# Substitutions in a nanobody designed against an acyl carrier protein

The target was an acyl carrier protein from Erysipelotrichaceae.

Target sequence: MIKFWQGESLMNYLEVLDQLVREYAPDHHNLTPETTFEELGMDGIDLVDFMLKVEEKFDIVVPDSKMLDLHSIQDVLDMISESTGQEEKY

Starting nanobody, numbered sequentially rather than by an antibody scheme: QVQLQESGGGLVQAGGSLRLSCAASAAGFSIRYMGWYRQAPGKERAAAAAAGDEGVAAAADSVKGRFTISRDNAKNTVYLQMNSLKPEDTAVYYCAAVLRGRPGTWYWGQGTQVTVSS

This is the structural model for those sequences.
């Protein structure tokens, strides 16, 4: 069985997002949480399409209203963490 | 069962217009996103326009100002108004949908051919 989120660290999430972004920005360098979608040259449909693939990959649902508020990779990481119920609480 | 039925494709001269429709039957489920993807010969399928169930609509930069997506949630139907068509718009257009309650599962229509001649 292959687990796409094996490792369970935010760095593993960043690696997955890097792969997904290559479809839209094939020549980007080293994706970081601070990287913005504007820097990647992604238009509004690119962002929606990307986020639908993120929903598929991580098995989450993102509200439409929050789709328009995504500016950077950190915003996506935050959405994934909130939606997957990262259970590293005490 | 989920079924998507596209209609409205065909042959049109450059500068012309077409309107695509896609009706979805998804008994017991809401449809989170409906959209149009297109695949030109020798190319990968790419998003053209999408509409969420809360009113978000987006279109690719290559078609902005020419294509307008609209969605009738009561009929589970999405429309793509295509104006000022160019030969590069020639492709098979696929309707796609994602259901609420089934994240990660994409449903696709059979496709409708749009051919734009010069």
């Amino acid at each position: 069985m292959i687990k796409f989120w094996q490792g369970e660290s935010l760095m593993n999430y960043l690696e997955v997002l890097d792969q997904l972004v290559r479809e839209y920005a094939p020549d980007h360098h080293n994706l970081t949480p601070e990287t913005t979608f504007e820097e990647l040259g992604m238009d509004g449909i690119d962002l929606v399409d990307f986020m639908l693939k993120v929903e598929e990959k991580f098995d989450i649902v993102v509200p439409d209203s929050k789709m328009l508020d995504l500016h950077s990779i950190q915003d996506v990481l935050d959405m994934i963490s909130e939606s997957t119920g990262q259970e590293e609480k005490y | 069962q989920v079924q998507l039925q596209e209609s409205g494709g065909g042959l049109v001269q450059a500068g012309g217009s077409l309107r695509l429709s896609c009706a979805a039957s998804a008994a017991g489920f809401s449809i989170r996103y409906m959209g149009w993807y297109r695949q030109a010969p020798g190319k990968e399928r790419a998003a053209a326009a999408a509409a969420g169930d809360e009113g978000v609509a987006a279109a690719a930069d290559s078609v902005k100002g020419r294509f307008t997506i609209s969605r009738d949630n009561a009929k589970n139907t999405v429309y793509l108004q295509m104006n000022s068509l160019k030969p590069e718009d020639t492709a098979v257009y696929y309707c796609a949908a994602v259901l609420r309650g089934r994240p990660g599962t994409w449903y696709w229509g059979q496709g409708t051919q749009v051919t734009v001649s010069s």

All structures and binding changes came from computational prediction, not measurement.

## Mutant 1

With Y33->R and E54->R, recognition of the target was predicted to deteriorate. Binder Y33, in CDR1, had rested against target V48, L52, D64 and M67 and hydrogen-bonded to D64. Binder E54, in CDR2, had also hydrogen-bonded to target D64. Arginine might seem to suit an acidic partner, yet the mutant could not be placed reliably. The starting design remained the running best.

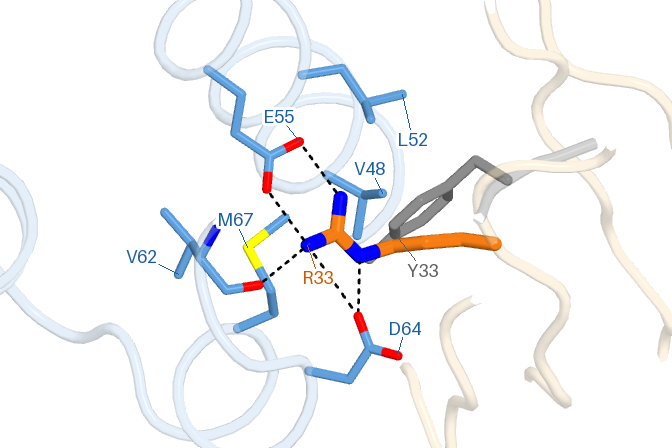
Y33->R near target V48, L52, D64 and M67, with the old side chain gray, the new one orange and target residues blue. These views use one predicted model apiece and draw its polar contacts as dashes; a bond that most other predictions lack is treated as absent in the text.

## Mutant 2

Y33->L with G55->I appeared to make the binder less potent in the prediction. Leucine kept hydrophobic character but lacked the ring and hydroxyl of binder Y33, while isoleucine crowded a CDR2 position that had only grazed target D64. Either could explain why no dependable complex emerged.

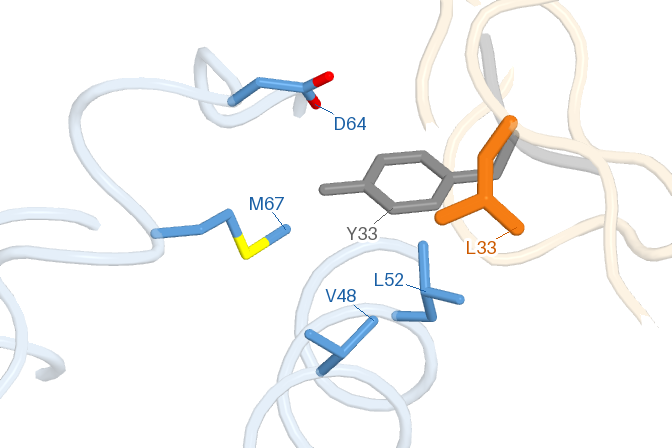
Y33->L laid onto the earlier pose, with target V48, L52, D64 and M67.

## Mutant 3

The variant combining R32->I, G52->N, E54->L and W106->I was a weaker predicted binder than the running best. Binder R32, in CDR1, had formed salt bridges with target E55 and D64, touched V61 and hydrogen-bonded to the V62 backbone. Isoleucine could supply none of those polar interactions. Binder W106, in CDR3, had covered target L52. With four changes and an uncertain pose, no single cause could be assigned.

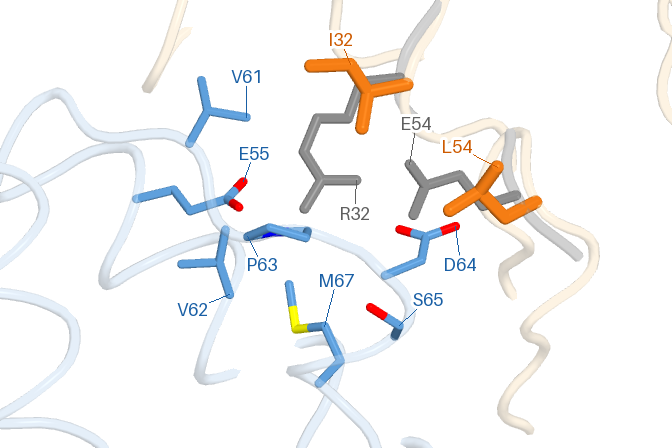
R32->I and E54->L laid onto the earlier pose, with target E55, V61, V62 and D64.

## Mutant 4

E54->R and P103->G lowered predicted potency. Binder P103, in CDR3, had leaned on target V61, and glycine removed both the ring and its restraint on the loop. Arginine at binder position 54 ended the like-charge pairing with target D64, but the mutant still found no reliable placement.

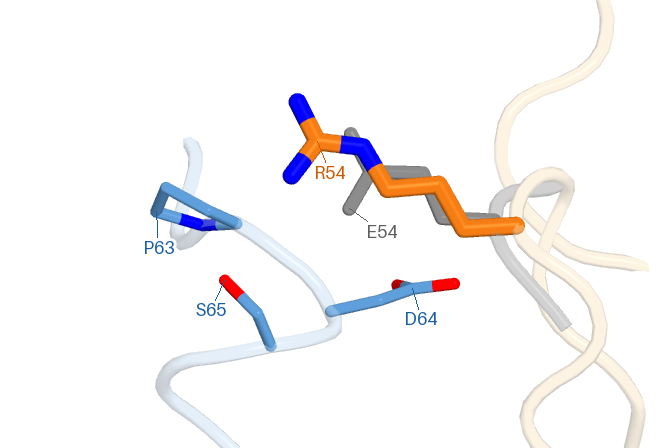
E54->R laid onto the earlier pose, with target P63, D64 and S65.

## Mutant 5

Set against the running best, G52->E with G104->A showed inferior modelled binding. These binder glycines, in CDR2 and CDR3, had brushed target D64 and E56, respectively. A new carboxylate near target D64 plausibly caused repulsion, although the complex was too uncertain to show it.

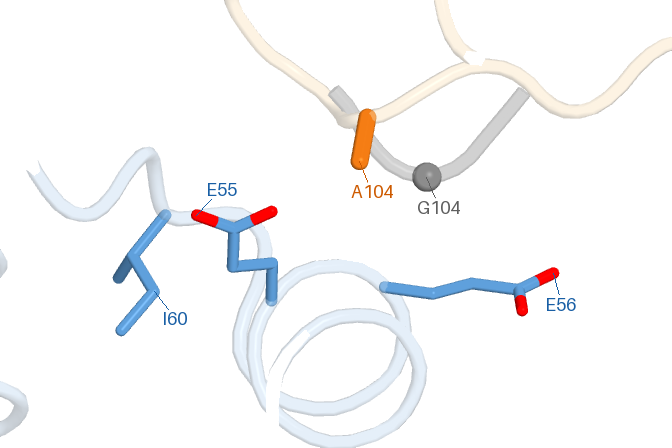
G104->A with target E55, E56 and I60.

## Mutant 6

For E54->D with P103->K, the forecast was a binder likely looser than the running best. Aspartate kept the negative charge beside target D64 on a shorter side chain, and lysine put a flexible cation where proline had met hydrophobic target V61. No trustworthy pose resulted.

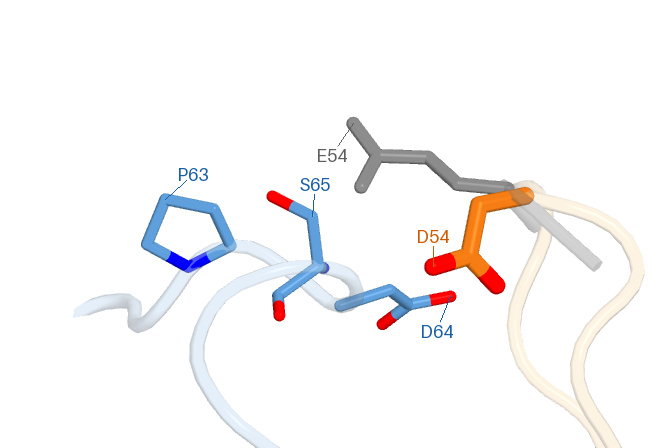
E54->D laid onto the earlier pose, with target P63, D64 and S65.

## Mutant 7

Once R32->L and G52->D were made, recognition was expected to worsen. The pair removed the cation bridging target E55 and D64 and added an anion near D64. Both changes probably worked against this acidic patch, and the binder's placement became uncertain.

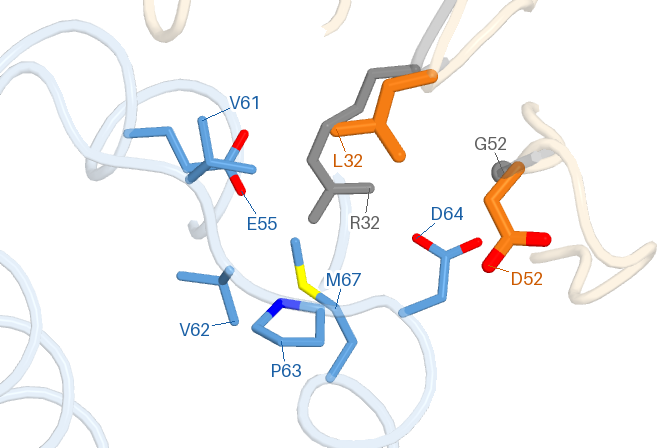
R32->L and G52->D laid onto the earlier pose, with target E55, V62 and D64.

## Mutant 8

R32->G with D53->A seemed to leave the binder less potent, as modelled. Binder D53, in CDR2, had hydrogen-bonded to target D64 through its backbone while holding a like charge nearby. Removing that charge apparently could not offset losing the arginine's salt bridges, and no credible complex formed.

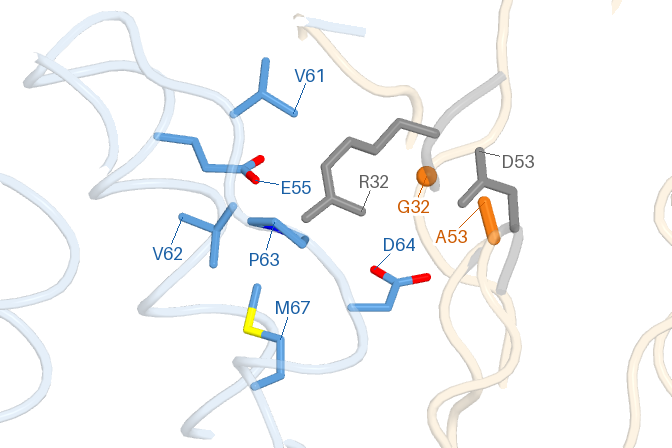
R32->G and D53->A with target E55, V62 and D64.

## Mutant 9

The variant carrying R32->S, G55->Y, A59->T and P103->L was a weaker computed binder. It again lost the arginine, enlarged two CDR2 residues lying just within reach of target D64 and I45, and replaced the proline against target V61. The doubtful pose left these effects inseparable.

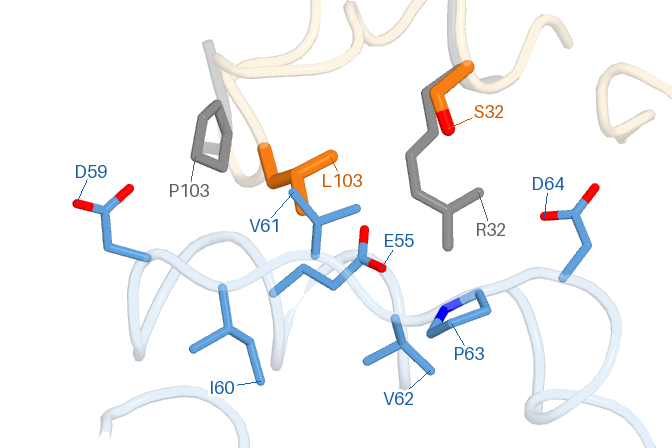
P103->L and R32->S laid onto the earlier pose, with target E55, V61, V62 and D64.

## Mutant 10

Y33->S and P103->V reduced the expected potency. Serine kept a hydroxyl but could hardly span target V48, L52 and M67 as tyrosine had. Valine remained a chemically reasonable neighbour for target V61, so the lost aromatic ring was the likelier cause, though no reliable pose confirmed this.

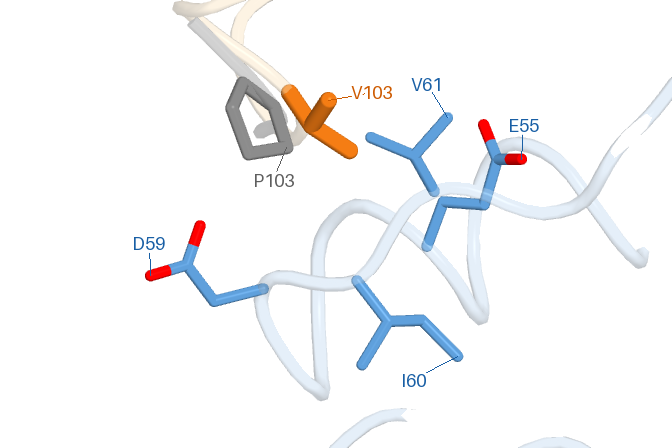
P103->V laid onto the earlier pose, with target I60 and V61.

## Mutant 11

Compared with the running best, D53->E, E54->N, A58->I and R102->S gave indistinguishable predicted binding. Binder positions 53 and 54 kept their backbone hydrogen bonds to target D64. Both shed their like-charge proximity to it, but position 54 also lost its other contacts there. In CDR2, binder I58 reached target V48 and L68 instead of I45, while CDR3 position 102 made no steady contact either way. Gains and losses may have cancelled, and nothing was carried forward.

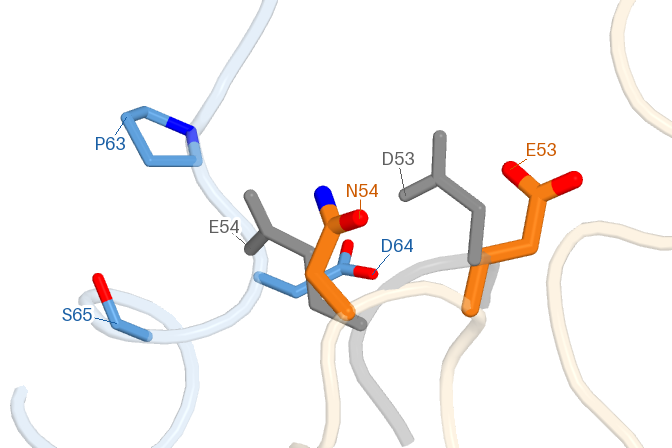
E54->N and D53->E with target P63, D64 and S65.

## Mutant 12

G52->I with G104->L yielded a binder predicted to be on par with the running best. Binder I52 lay against target V48, D64 and M67, and binder L104 against target E56, so both sites could accept bulk, albeit in a shifted pose. Binder R100 gained a salt bridge to target D64, and binder R102 engaged target D59 and the I60 backbone, but binder E54 lost its hold on target D64. The starting design stayed the running best.

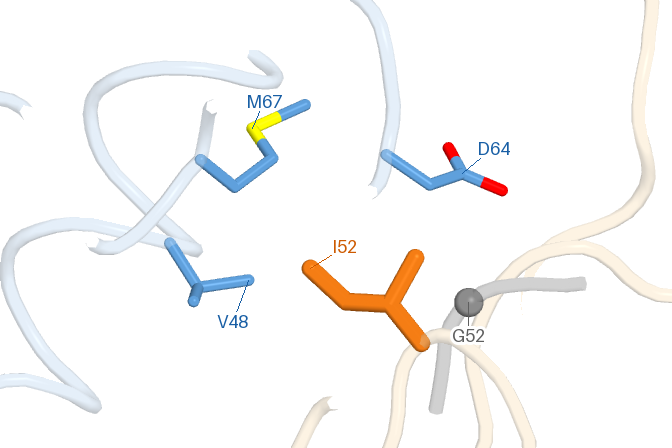
G52->I with target V48, D64 and M67.

## Mutant 13

With R32->W and E54->N in place, modelled recognition declined. No dependable pose was found. Asparagine at binder position 54 had been tolerated in mutant 11, which pointed toward position 32: tryptophan offered size but no charge for target E55 and D64.

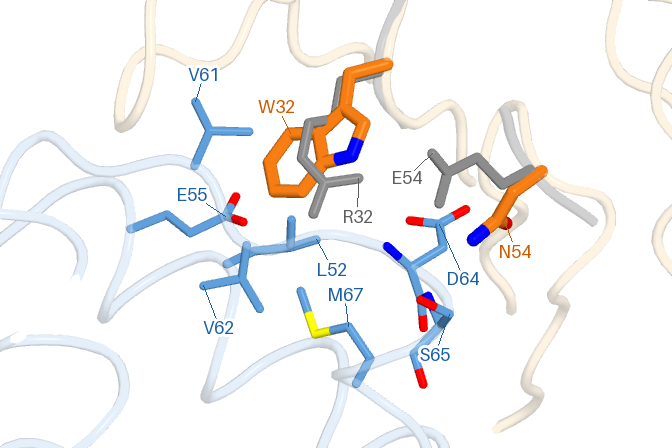
R32->W and E54->N laid onto the earlier pose, with target E55, V62 and D64.

## Mutant 14

A58->I with W106->K appeared, by prediction, to make the binder more potent. Binder I58 touched target G44 as well as I45. Binder K106 exchanged tryptophan's contact with target L52 for a salt bridge to target D49, while binder E54 lost its hydrogen bonds and packing with target D64. A polar partner for that target aspartate plausibly helped, but neither substitution was tested alone. Both entered the running best.

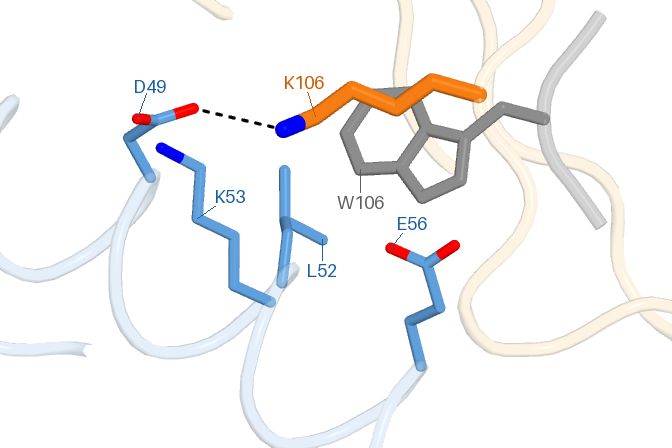
W106->K with target D49, L52, K53 and E56.

## Mutant 15

As a variant of the new running best, Y33->F with I58->V was a weaker predicted binder. Binder F33 touched target V48 and D64 but had no hydroxyl to hydrogen-bond to D64. The smaller binder V58 kept target G44 and traded I45 for L68. Binder V56 also reached target L68, and binder P103 left target V61. The missing hydrogen bond and lost target I45 contact were both plausible costs, and the pair was dropped.

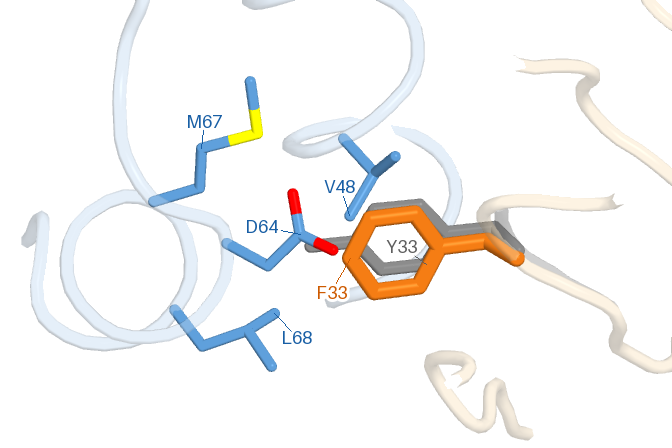
Y33->F, with the old binder laid onto the new pose, beside target V48, D64, M67 and L68.

## Mutant 16

Y33->L, E54->N, G55->L and K106->W made the binder far less potent in the prediction. The mutant gave up both the tyrosine's hydrogen bond to target D64 and the lysine's salt bridge to target D49, and it could not be positioned reliably. Losing two polar anchors together may explain the large drop, though the CDR2 changes could have contributed.

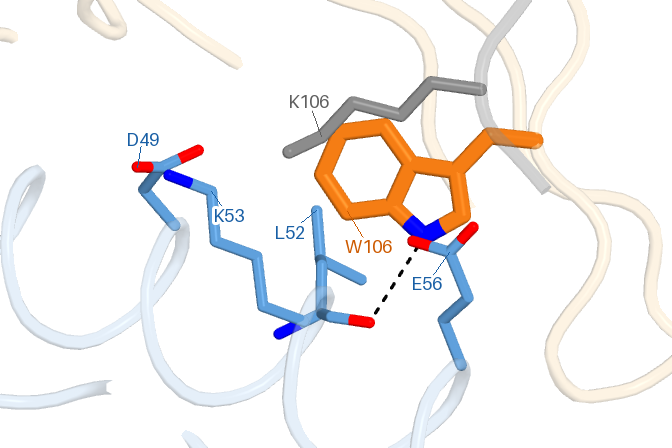
K106->W with target D49, L52, K53 and E56.

## Mutant 17

Set beside the running best, A50->L, R100->P, G101->P and K106->Y showed superior computed binding. In CDR2, binder L50 pressed against target I45 and D49, where alanine had only skimmed I45. In CDR3, binder P101 newly met target E55, D59, I60 and V61, while binder P103 left target V61. Binder P100, like the arginine before it, made no steady contact, though the prolines may have stiffened the loop.

Binder Y106 replaced the salt bridge to target D49 with a hydrogen bond, suggesting that a charge was not required there. Binder Y33 regained target V48 and L52, and binder E54 recovered a hydrogen bond to the target D64 backbone. All four substitutions were carried forward, with the credit undivided.

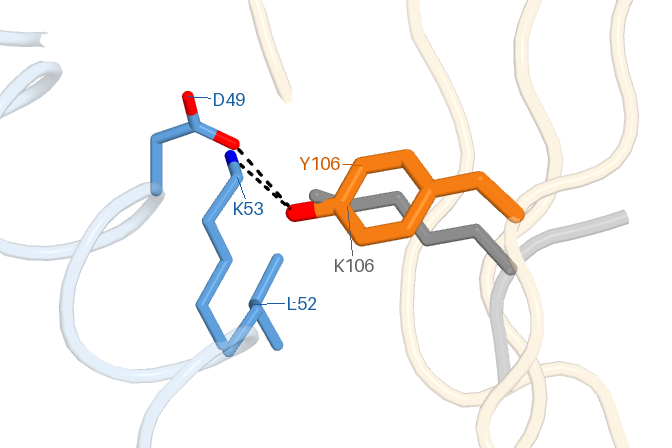
K106->Y with target D49, L52 and K53.

## Mutant 18

For D53->Y with A59->Y, the prediction was a binder much looser than the running best. Tyrosine removed a like charge near target D64, but both CDR2 sites now bore large rings, including one where alanine had scarcely reached target I45. Crowding was possible, but without a reliable pose the contacts could not explain the loss. Neither substitution was kept.

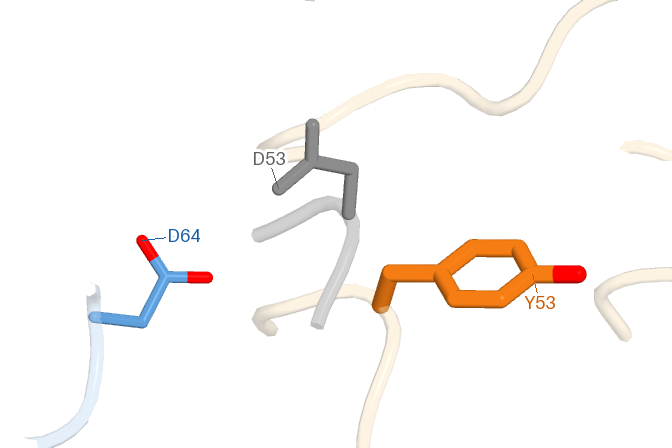
D53->Y with target D64.

## Mutant 19

When G52->S and T105->R were made, recognition was predicted to improve. Binder S52 hydrogen-bonded to target D64, which glycine had only brushed. In CDR3, binder T105 had made no steady contact, whereas R105 formed a salt bridge with target E55, hydrogen-bonded to the L52 backbone and lay along E56. The backbone of binder G104 also bonded to target E56.

Binder P101 and R102 lost their contacts with target D59, and binder E54 its hydrogen bond to the target D64 backbone. The new donors facing acidic groups probably outweighed these losses, and both substitutions were kept.

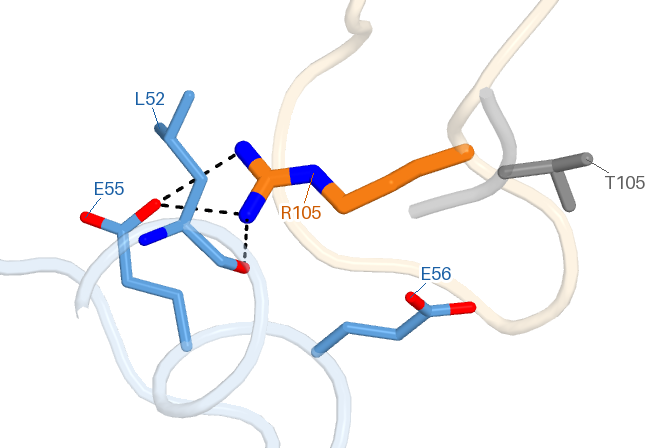
T105->R with target L52, E55 and E56.

## What the target favored

Mutant 19 was the best design overall, carrying A50->L, G52->S, A58->I, R100->P, G101->P, T105->R and W106->Y. It was predicted to bind far better than the start, with a moderately confident interface.

Final sequence: QVQLQESGGGLVQAGGSLRLSCAASAAGFSIRYMGWYRQAPGKERAAAALASDEGVAIAADSVKGRFTISRDNAKNTVYLQMNSLKPEDTAVYYCAAVLPPRPGRYYWGQGTQVTVSS

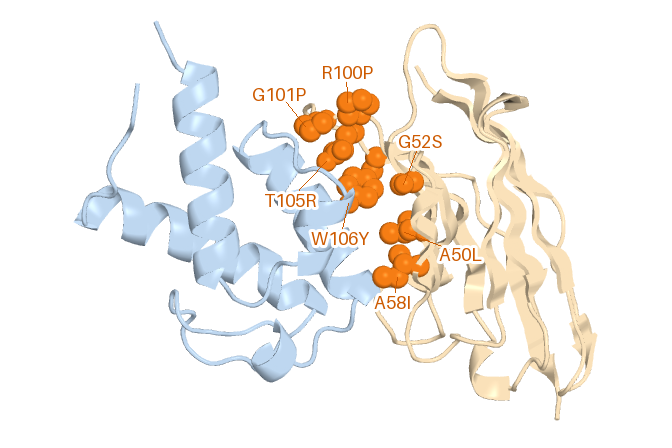
The final complex, with the target pale blue, the binder pale orange and side chains differing from the start as orange spheres.

The predictions favored cations and hydrogen-bond donors facing the target's acidic residues. Binder R32 bridged target E55 and D64, and binder R105 also paired with target E55. Binder Y33 and S52 supplied hydroxyls to target D64, while binder Y106 and framework Y37 did so for target D49.

They also favored nonpolar cover for the hydrophobic surface between those charges: binder A47, L50 and I58 around target I45, the ring of binder Y33 over target V48 and L52, and binder P101 against target I60 and V61.

Every mutant that replaced binder R32 or Y33 was predicted to bind worse, as were those with an acid at binder position 52, bulk at position 55 or a larger residue at position 59. These changes always came with others, so they were patterns to avoid rather than isolated causes. Binder D53, E54 and D61 still sat near like charges on target D64 or D43, but no mutant showed that removing those charges alone would help.